# A nanobody interface with a bacterial SCP2 domain

The target was an SCP2 domain-containing protein from a Deltaproteobacteria bacterium: MKFNNAKEVFERMPESFDSEAAEGVNVVYQFNINDATPADYTVKIKDGALEVSAGVHENPTLNLSMSEENWLKLVEGKLNPAMAFMSGKIKAKGDLFVAQKFGTYFKLS

The starting binder was a nanobody of 115 residues, numbered sequentially along the chain: QVQLQESGGGLVQAGGSLRLSCAVSGITFREVLMYWYRQAPGKQRELVAIILGEEMIYYADSAKGRFTISRDNTKNTVYLQMDNLKPEDTAVYYCNARDRDGDYWGQGTQVTVSS

The two are predicted to dock like this:
Amino acid sequence: MKFNNAKEVFERMPESFDSEAAEGVNVVYQFNINDATPADYTVKIKDGALEVSAGVHENPTLNLSMSEENWLKLVEGKLNPAMAFMSGKIKAKGDLFVAQKFGTYFKLS
Amino acid sequence: QVQLQESGGGLVQAGGSLRLSCAVSGITFREVLMYWYRQAPGKQRELVAIILGEEMIYYADSAKGRFTISRDNTKNTVYLQMDNLKPEDTAVYYCNARDRDGDYWGQGTQVTVSS
Repeated sequence: MKFNNAKEVFERMPESFDSEAAEGVNVVYQFNINDATPADYTVKIKDGALEVSAGVHENPTLNLSMSEENWLKLVEGKLNPAMAFMSGKIKAKGDLFVAQKFGTYFKLS
Repeated sequence: QVQLQESGGGLVQAGGSLRLSCAVSGITFREVLMYWYRQAPGKQRELVAIILGEEMIYYADSAKGRFTISRDNTKNTVYLQMDNLKPEDTAVYYCNARDRDGDYWGQGTQVTVSS
């Protein structure tokens, strides 16, 4: 799937969200897409429900920071996540097991 | 104080297997990215594998299909299972942990593969 910008990716997350995969999950992902407008998005997953909003959460489970280009490459499957972390294209603060789980809450189709 | 301690190296015949371990202490293990590197005599240190969490993995071309990286959060340990070993795999193997604050290395464990 191809996206035009970071905002579109966040706006369309509900379209692919897998509520069954997210049962019992309680996490807050804080994204900083440092050259996008808006740059900050909060993605909350609680008991199979998804909430996506622009802004900064006070106490996220995990912070992820990257450029818009790298965000789009990542969601399009053009950027290996482990290599992206190694090269500094993605920076994270918090529980990396939470980071690895993010994609599992969304349907691949 | 952060400590990484490799073990499991040794002498093995070509075609054999070894499992390396790296025990990590002094840091929040779930917050670190774990790597295996190796360095043969007279060569530059090279990346072997990366693991983020349990499932986000990268292998260098030299390791693909033969080596498996994994981690156990209950033991704060990362592993490298090395199968079908070749003489060219002979090197000192290092584990490396990286977080936002630092880049931490173990002392290394020698792997020697005889023909």

The site spanned target residues Asn80 to Gln100. It comprised a helical stretch from Pro81 to Met86, a strand from Lys91 to Lys93, a loop at Gly94 and Asp95, and a second helical stretch from Leu96 to Gln100.

Nothing was measured in the laboratory: every structure was computed, and every effect was judged from the predicted interface. Each candidate carried one edit to the binder and was compared with the parent, the best design up to that point.

## CDR3 and the target's strand

The first candidate carried Arg100Leu in CDR3. The starting design could not be placed reliably on the target, so the arginine had no assignable contacts. The edit gave a predicted gain and was carried forward. Leu100 lay against the target's Lys91 and Lys93. Leucine can probably use the hydrocarbon stems of these lysines, whereas arginine would bring like charges together.

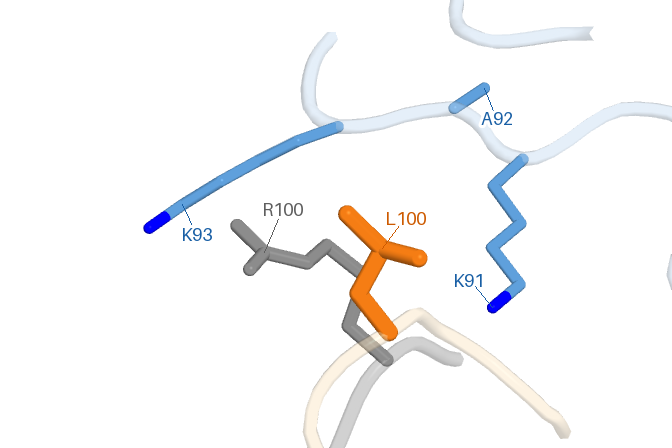
Arg100Leu beside target Lys91, Ala92 and Lys93, with the old side chain gray, the new one orange and the target's residues blue. Dashes in these pictures mark polar contacts in a single prediction; only those that persist from model to model count as bonds in the text.

## CDR1 and CDR2 against the helices

Glu55Arg changed a CDR2 residue whose backbone was hydrogen-bonded to the target's Gln100. The candidate came out behind in the prediction, with no dependable binding mode. A backbone bond needs no particular side chain, so the contacts did not explain the loss.

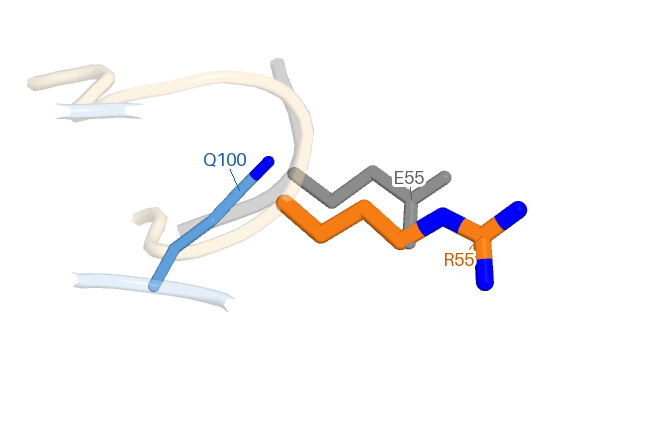
Glu55Arg beside target Gln100.

In CDR1, Val32Thr replaced a valine that only grazed the target's Leu96. A large predicted loss followed, and the complex became uncertain. Threonine has nearly the shape of valine but exchanges a methyl for a hydroxyl, which suggests that a nonpolar side chain here helped to hold the loop in place.

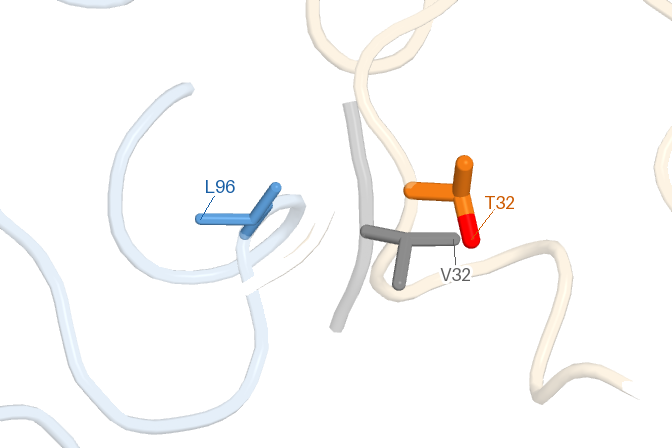
Val32Thr beside target Leu96.

Leu52Phe enlarged a CDR2 side chain that rested on the target's Phe85 and Leu96. The result was a predicted loss, without a reliable placement. The neighbours were suitably hydrophobic, but the space between them was probably too tight for an aromatic ring.

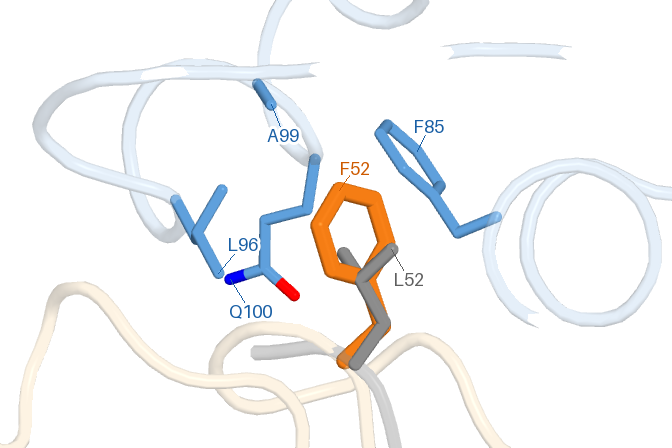
Leu52Phe among target Phe85, Leu96, Ala99 and Gln100.

Tyr58His altered the CDR2 ring that lay against the target's Met83. The prediction was essentially unchanged, and the parent was kept. Histidine made the same contact, so a smaller, more polar ring appeared sufficient.

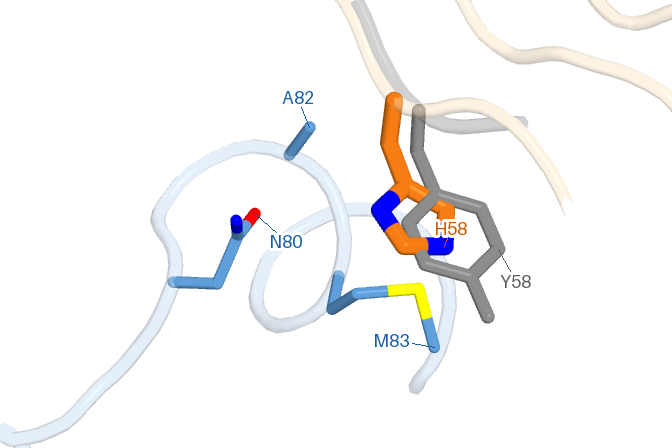
Tyr58His near target Asn80, Ala82 and Met83.

Arg30Gln removed a CDR1 arginine that packed against the target's Asp95 and Phe97, formed a salt bridge with Asp95, and shared a backbone-to-backbone hydrogen bond with Leu96. This candidate fell far behind in the prediction and had no trustworthy pose. Glutamine is shorter and uncharged, so losing the salt bridge probably contributed.

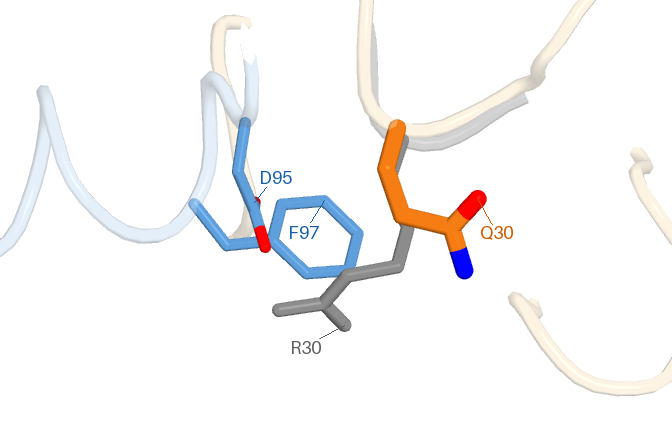
Arg30Gln beside target Asp95 and Phe97.

Val32Pro returned to the valine at the fringe of the target's Leu96. It produced a large predicted loss, leaving the binder's position unresolved. Proline is nonpolar, but it restricts the backbone and lacks an amide hydrogen. Taken with the threonine result, this suggested that Val32 mattered more for the shape of CDR1 than for direct contact.

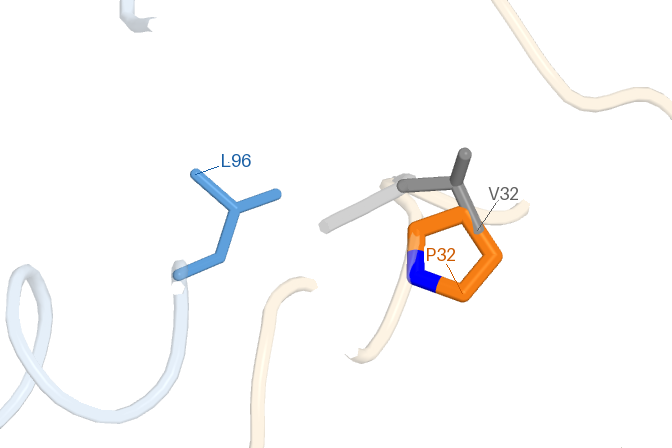
Val32Pro, laid onto the parent's pose, beside target Leu96.

Glu54Ser shortened a CDR2 residue that leaned on the target's Phe97 and hydrogen-bonded to its Gln100 through the backbone. The candidate was level with the parent in the prediction and was not adopted. Serine kept the backbone bond, lost the Phe97 packing and added a hydrogen bond to Gln100, changes that may have offset one another.

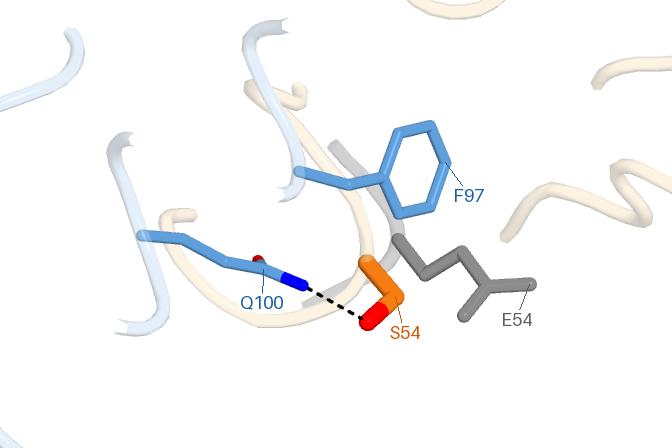
Glu54Ser beside target Phe97 and Gln100.

Gly53Ser added a side chain where CDR2 just brushed the target's Phe97 and Gln100. The predicted loss was large, and no convincing complex remained. Glycine may have been needed either for a close approach to the helix or for backbone angles that other residues adopt poorly.

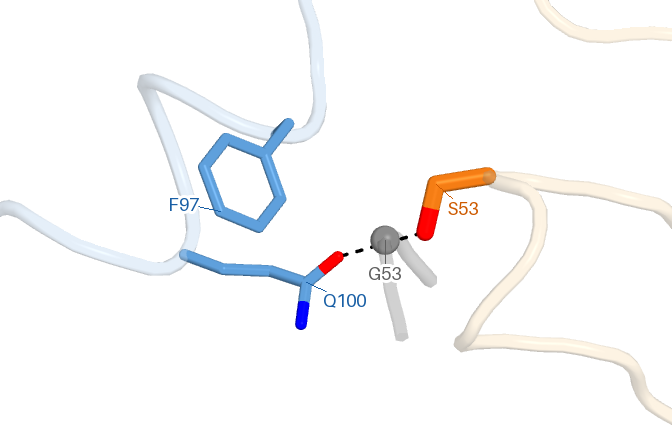
Gly53Ser beside target Phe97 and Gln100.

## The surface from Met83 to Phe97

Leu52Val trimmed the side chain seated on the target's Phe85 and Leu96. It came out ahead in the prediction, and the candidate, now Leu52Val/Arg100Leu, became the parent. Valine retained both contacts, while the binder's Glu55 gained packing against the target's Gln100 and the binder's Met56 reached Phe85. A smaller residue probably let CDR2 settle closer, which would also account for the result with phenylalanine.

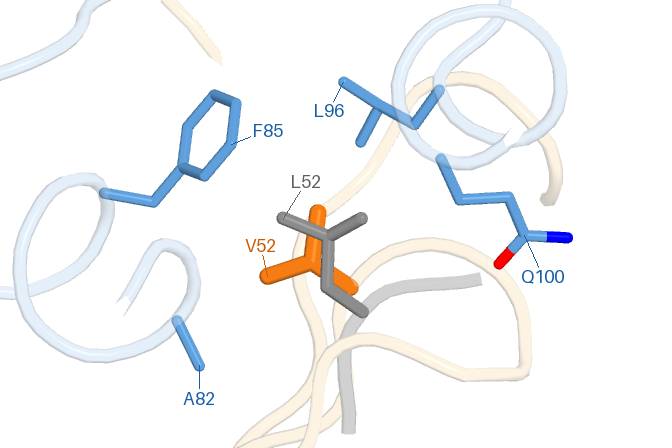
Leu52Val among target Ala82, Phe85, Leu96 and Gln100.

Glu31Asn neutralised a CDR1 residue lying against the target's Gly94. The prediction registered no real difference, so the parent stood. Asparagine preserved the contact, and the binder's Glu54 picked up another hydrogen bond to the target's Gln100. The negative charge at position 31 therefore seemed dispensable.

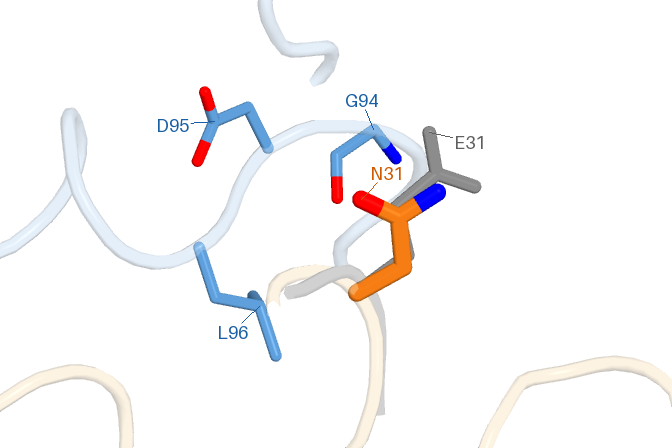
Glu31Asn near target Gly94, Asp95 and Leu96.

Tyr58Pro replaced the aromatic ring on the target's Met83. The candidate finished far behind in the prediction, with its docking in doubt. Unlike histidine, proline offers no projecting flat ring, and it may also have disturbed the strand leading out of CDR2.

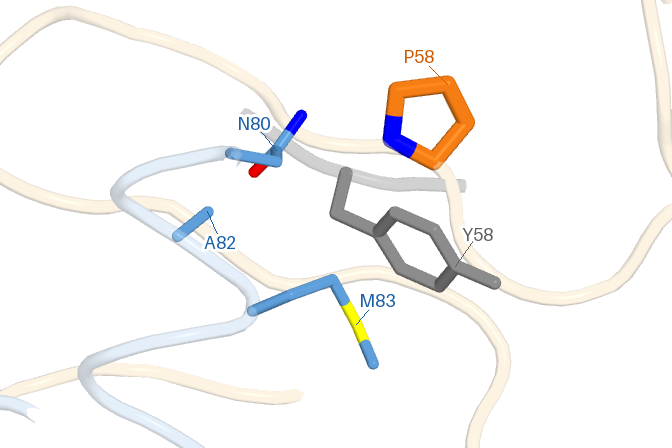
Tyr58Pro, laid onto the parent's pose, near target Asn80, Ala82 and Met83.

Gly53Asp introduced a carboxylate at the glycine, which in this parent lightly touched the target's Leu96, Phe97 and Gln100. A large predicted loss resulted, and the binder could not be positioned with confidence. Since uncharged serine had fared similarly, the likelier cause was the presence of a side chain rather than its charge.

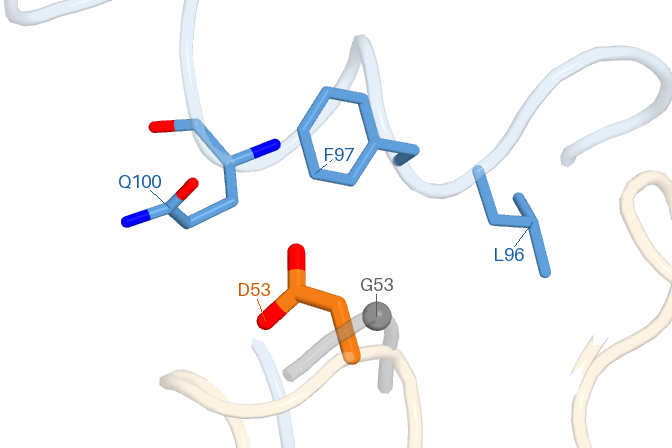
Gly53Asp beside target Leu96, Phe97 and Gln100.

Tyr35Ile exchanged a CDR1 tyrosine, packed against the target's Met86, for a smaller aliphatic residue. This brought a large predicted gain, and the edit joined the parent. Isoleucine stayed on Met86, and the binder's Leu33 and Arg98 now packed there too. Leu33 gave up its contact with the target's Leu96, while the binder's Val52 reached Ala82. Removing the bulky ring apparently allowed several nanobody side chains to close around the methionine.

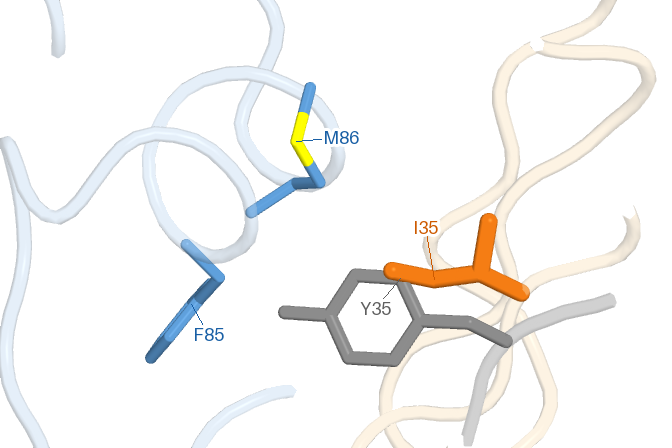
Tyr35Ile beside target Phe85 and Met86.

## The contacts at Asp95 and Gln100

Arg30Gly deleted the side chain that paired with the target's Asp95 and lay on Phe97, at a residue also backbone-bonded to Leu96. The outcome was a predicted loss. The backbone bond survived, but the salt bridge and packing disappeared, implying that the arginine side chain made a contribution of its own. The loss was milder than with glutamine, although the different parents prevented a direct comparison.

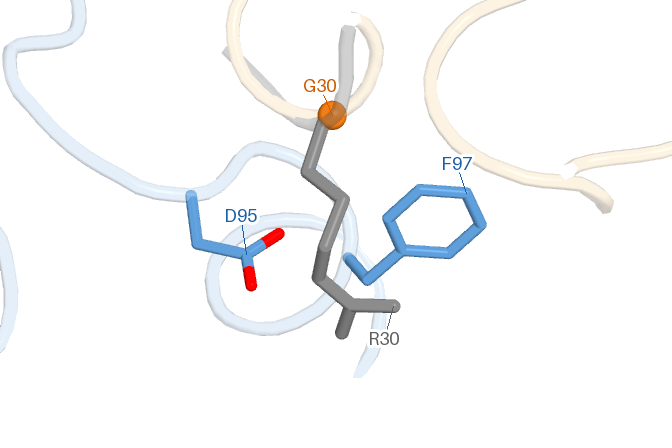
Arg30Gly beside target Asp95 and Phe97.

Glu55Lys reversed the charge of a residue that now both packed against the target's Gln100 and bonded to it through the backbone. The prediction hardly moved, and the parent was retained. Lysine preserved both interactions. Positive charge alone was thus an unlikely explanation for the earlier loss with arginine, which may have reflected its bulkier tip or the earlier parent.

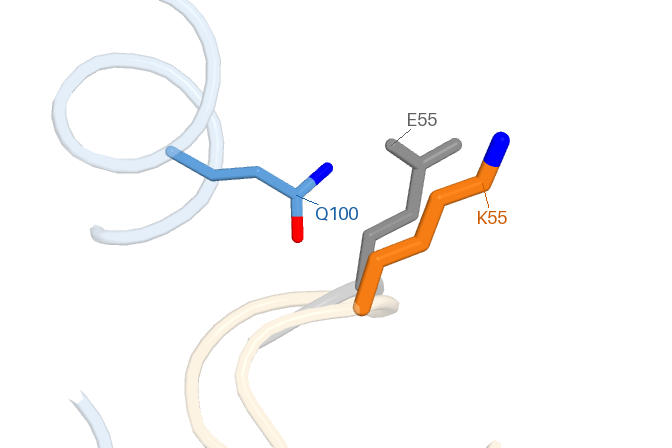
Glu55Lys beside target Gln100.

## The assembled interface

The best design overall was Tyr35Ile/Leu52Val/Arg100Leu: QVQLQESGGGLVQAGGSLRLSCAVSGITFREVLMIWYRQAPGKQRELVAIIVGEEMIYYADSAKGRFTISRDNTKNTVYLQMDNLKPEDTAVYYCNARDLDGDYWGQGTQVTVSS

It came out far ahead of the starting nanobody in the prediction, and its interface was modelled with confidence.

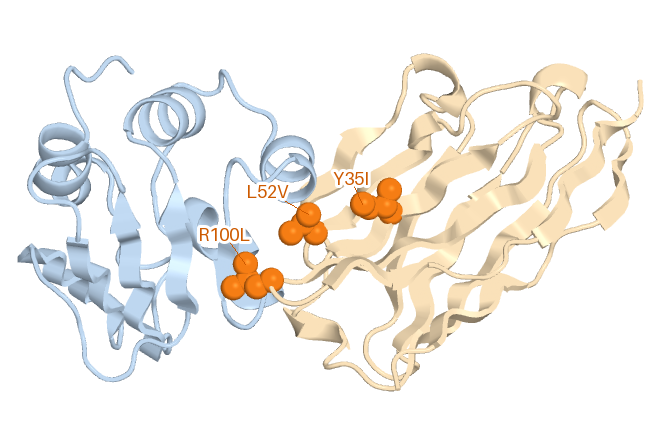
The final complex, with the target pale blue, the binder pale orange and the side chains that differ from the start as orange spheres.

## What the target wants from a binder

The predictions favored compact aliphatic side chains against the target's hydrophobic helical surface: isoleucine at binder position 35 on Met86, and valine at 52 against Ala82, Phe85 and Leu96. Leucine at 100 was preferred to arginine beside the strand lysines. The binder's Leu33, Ile50, Met56 and Arg98 completed the packing on the first helix, and its framework residues Arg71 and Asn73 touched Phe97, but none of these was varied.

The predictions also favored keeping the binder's Arg30 for its salt bridge to the target's Asp95, and keeping Val32 and Gly53 despite their slight contacts. Position 58 accepted either tyrosine or histidine against Met83. There was some latitude at 31, 54 and 55, where asparagine, serine and lysine respectively were tolerated, and the backbone at 54 and 55 supplied hydrogen bonds to the target's Gln100.

On this computed evidence, the choices to avoid were bulky rings at binder positions 35 and 52, proline at 32 or 58, threonine at 32, arginine at 55, a side chain at 53, and removal of the arginine at 30.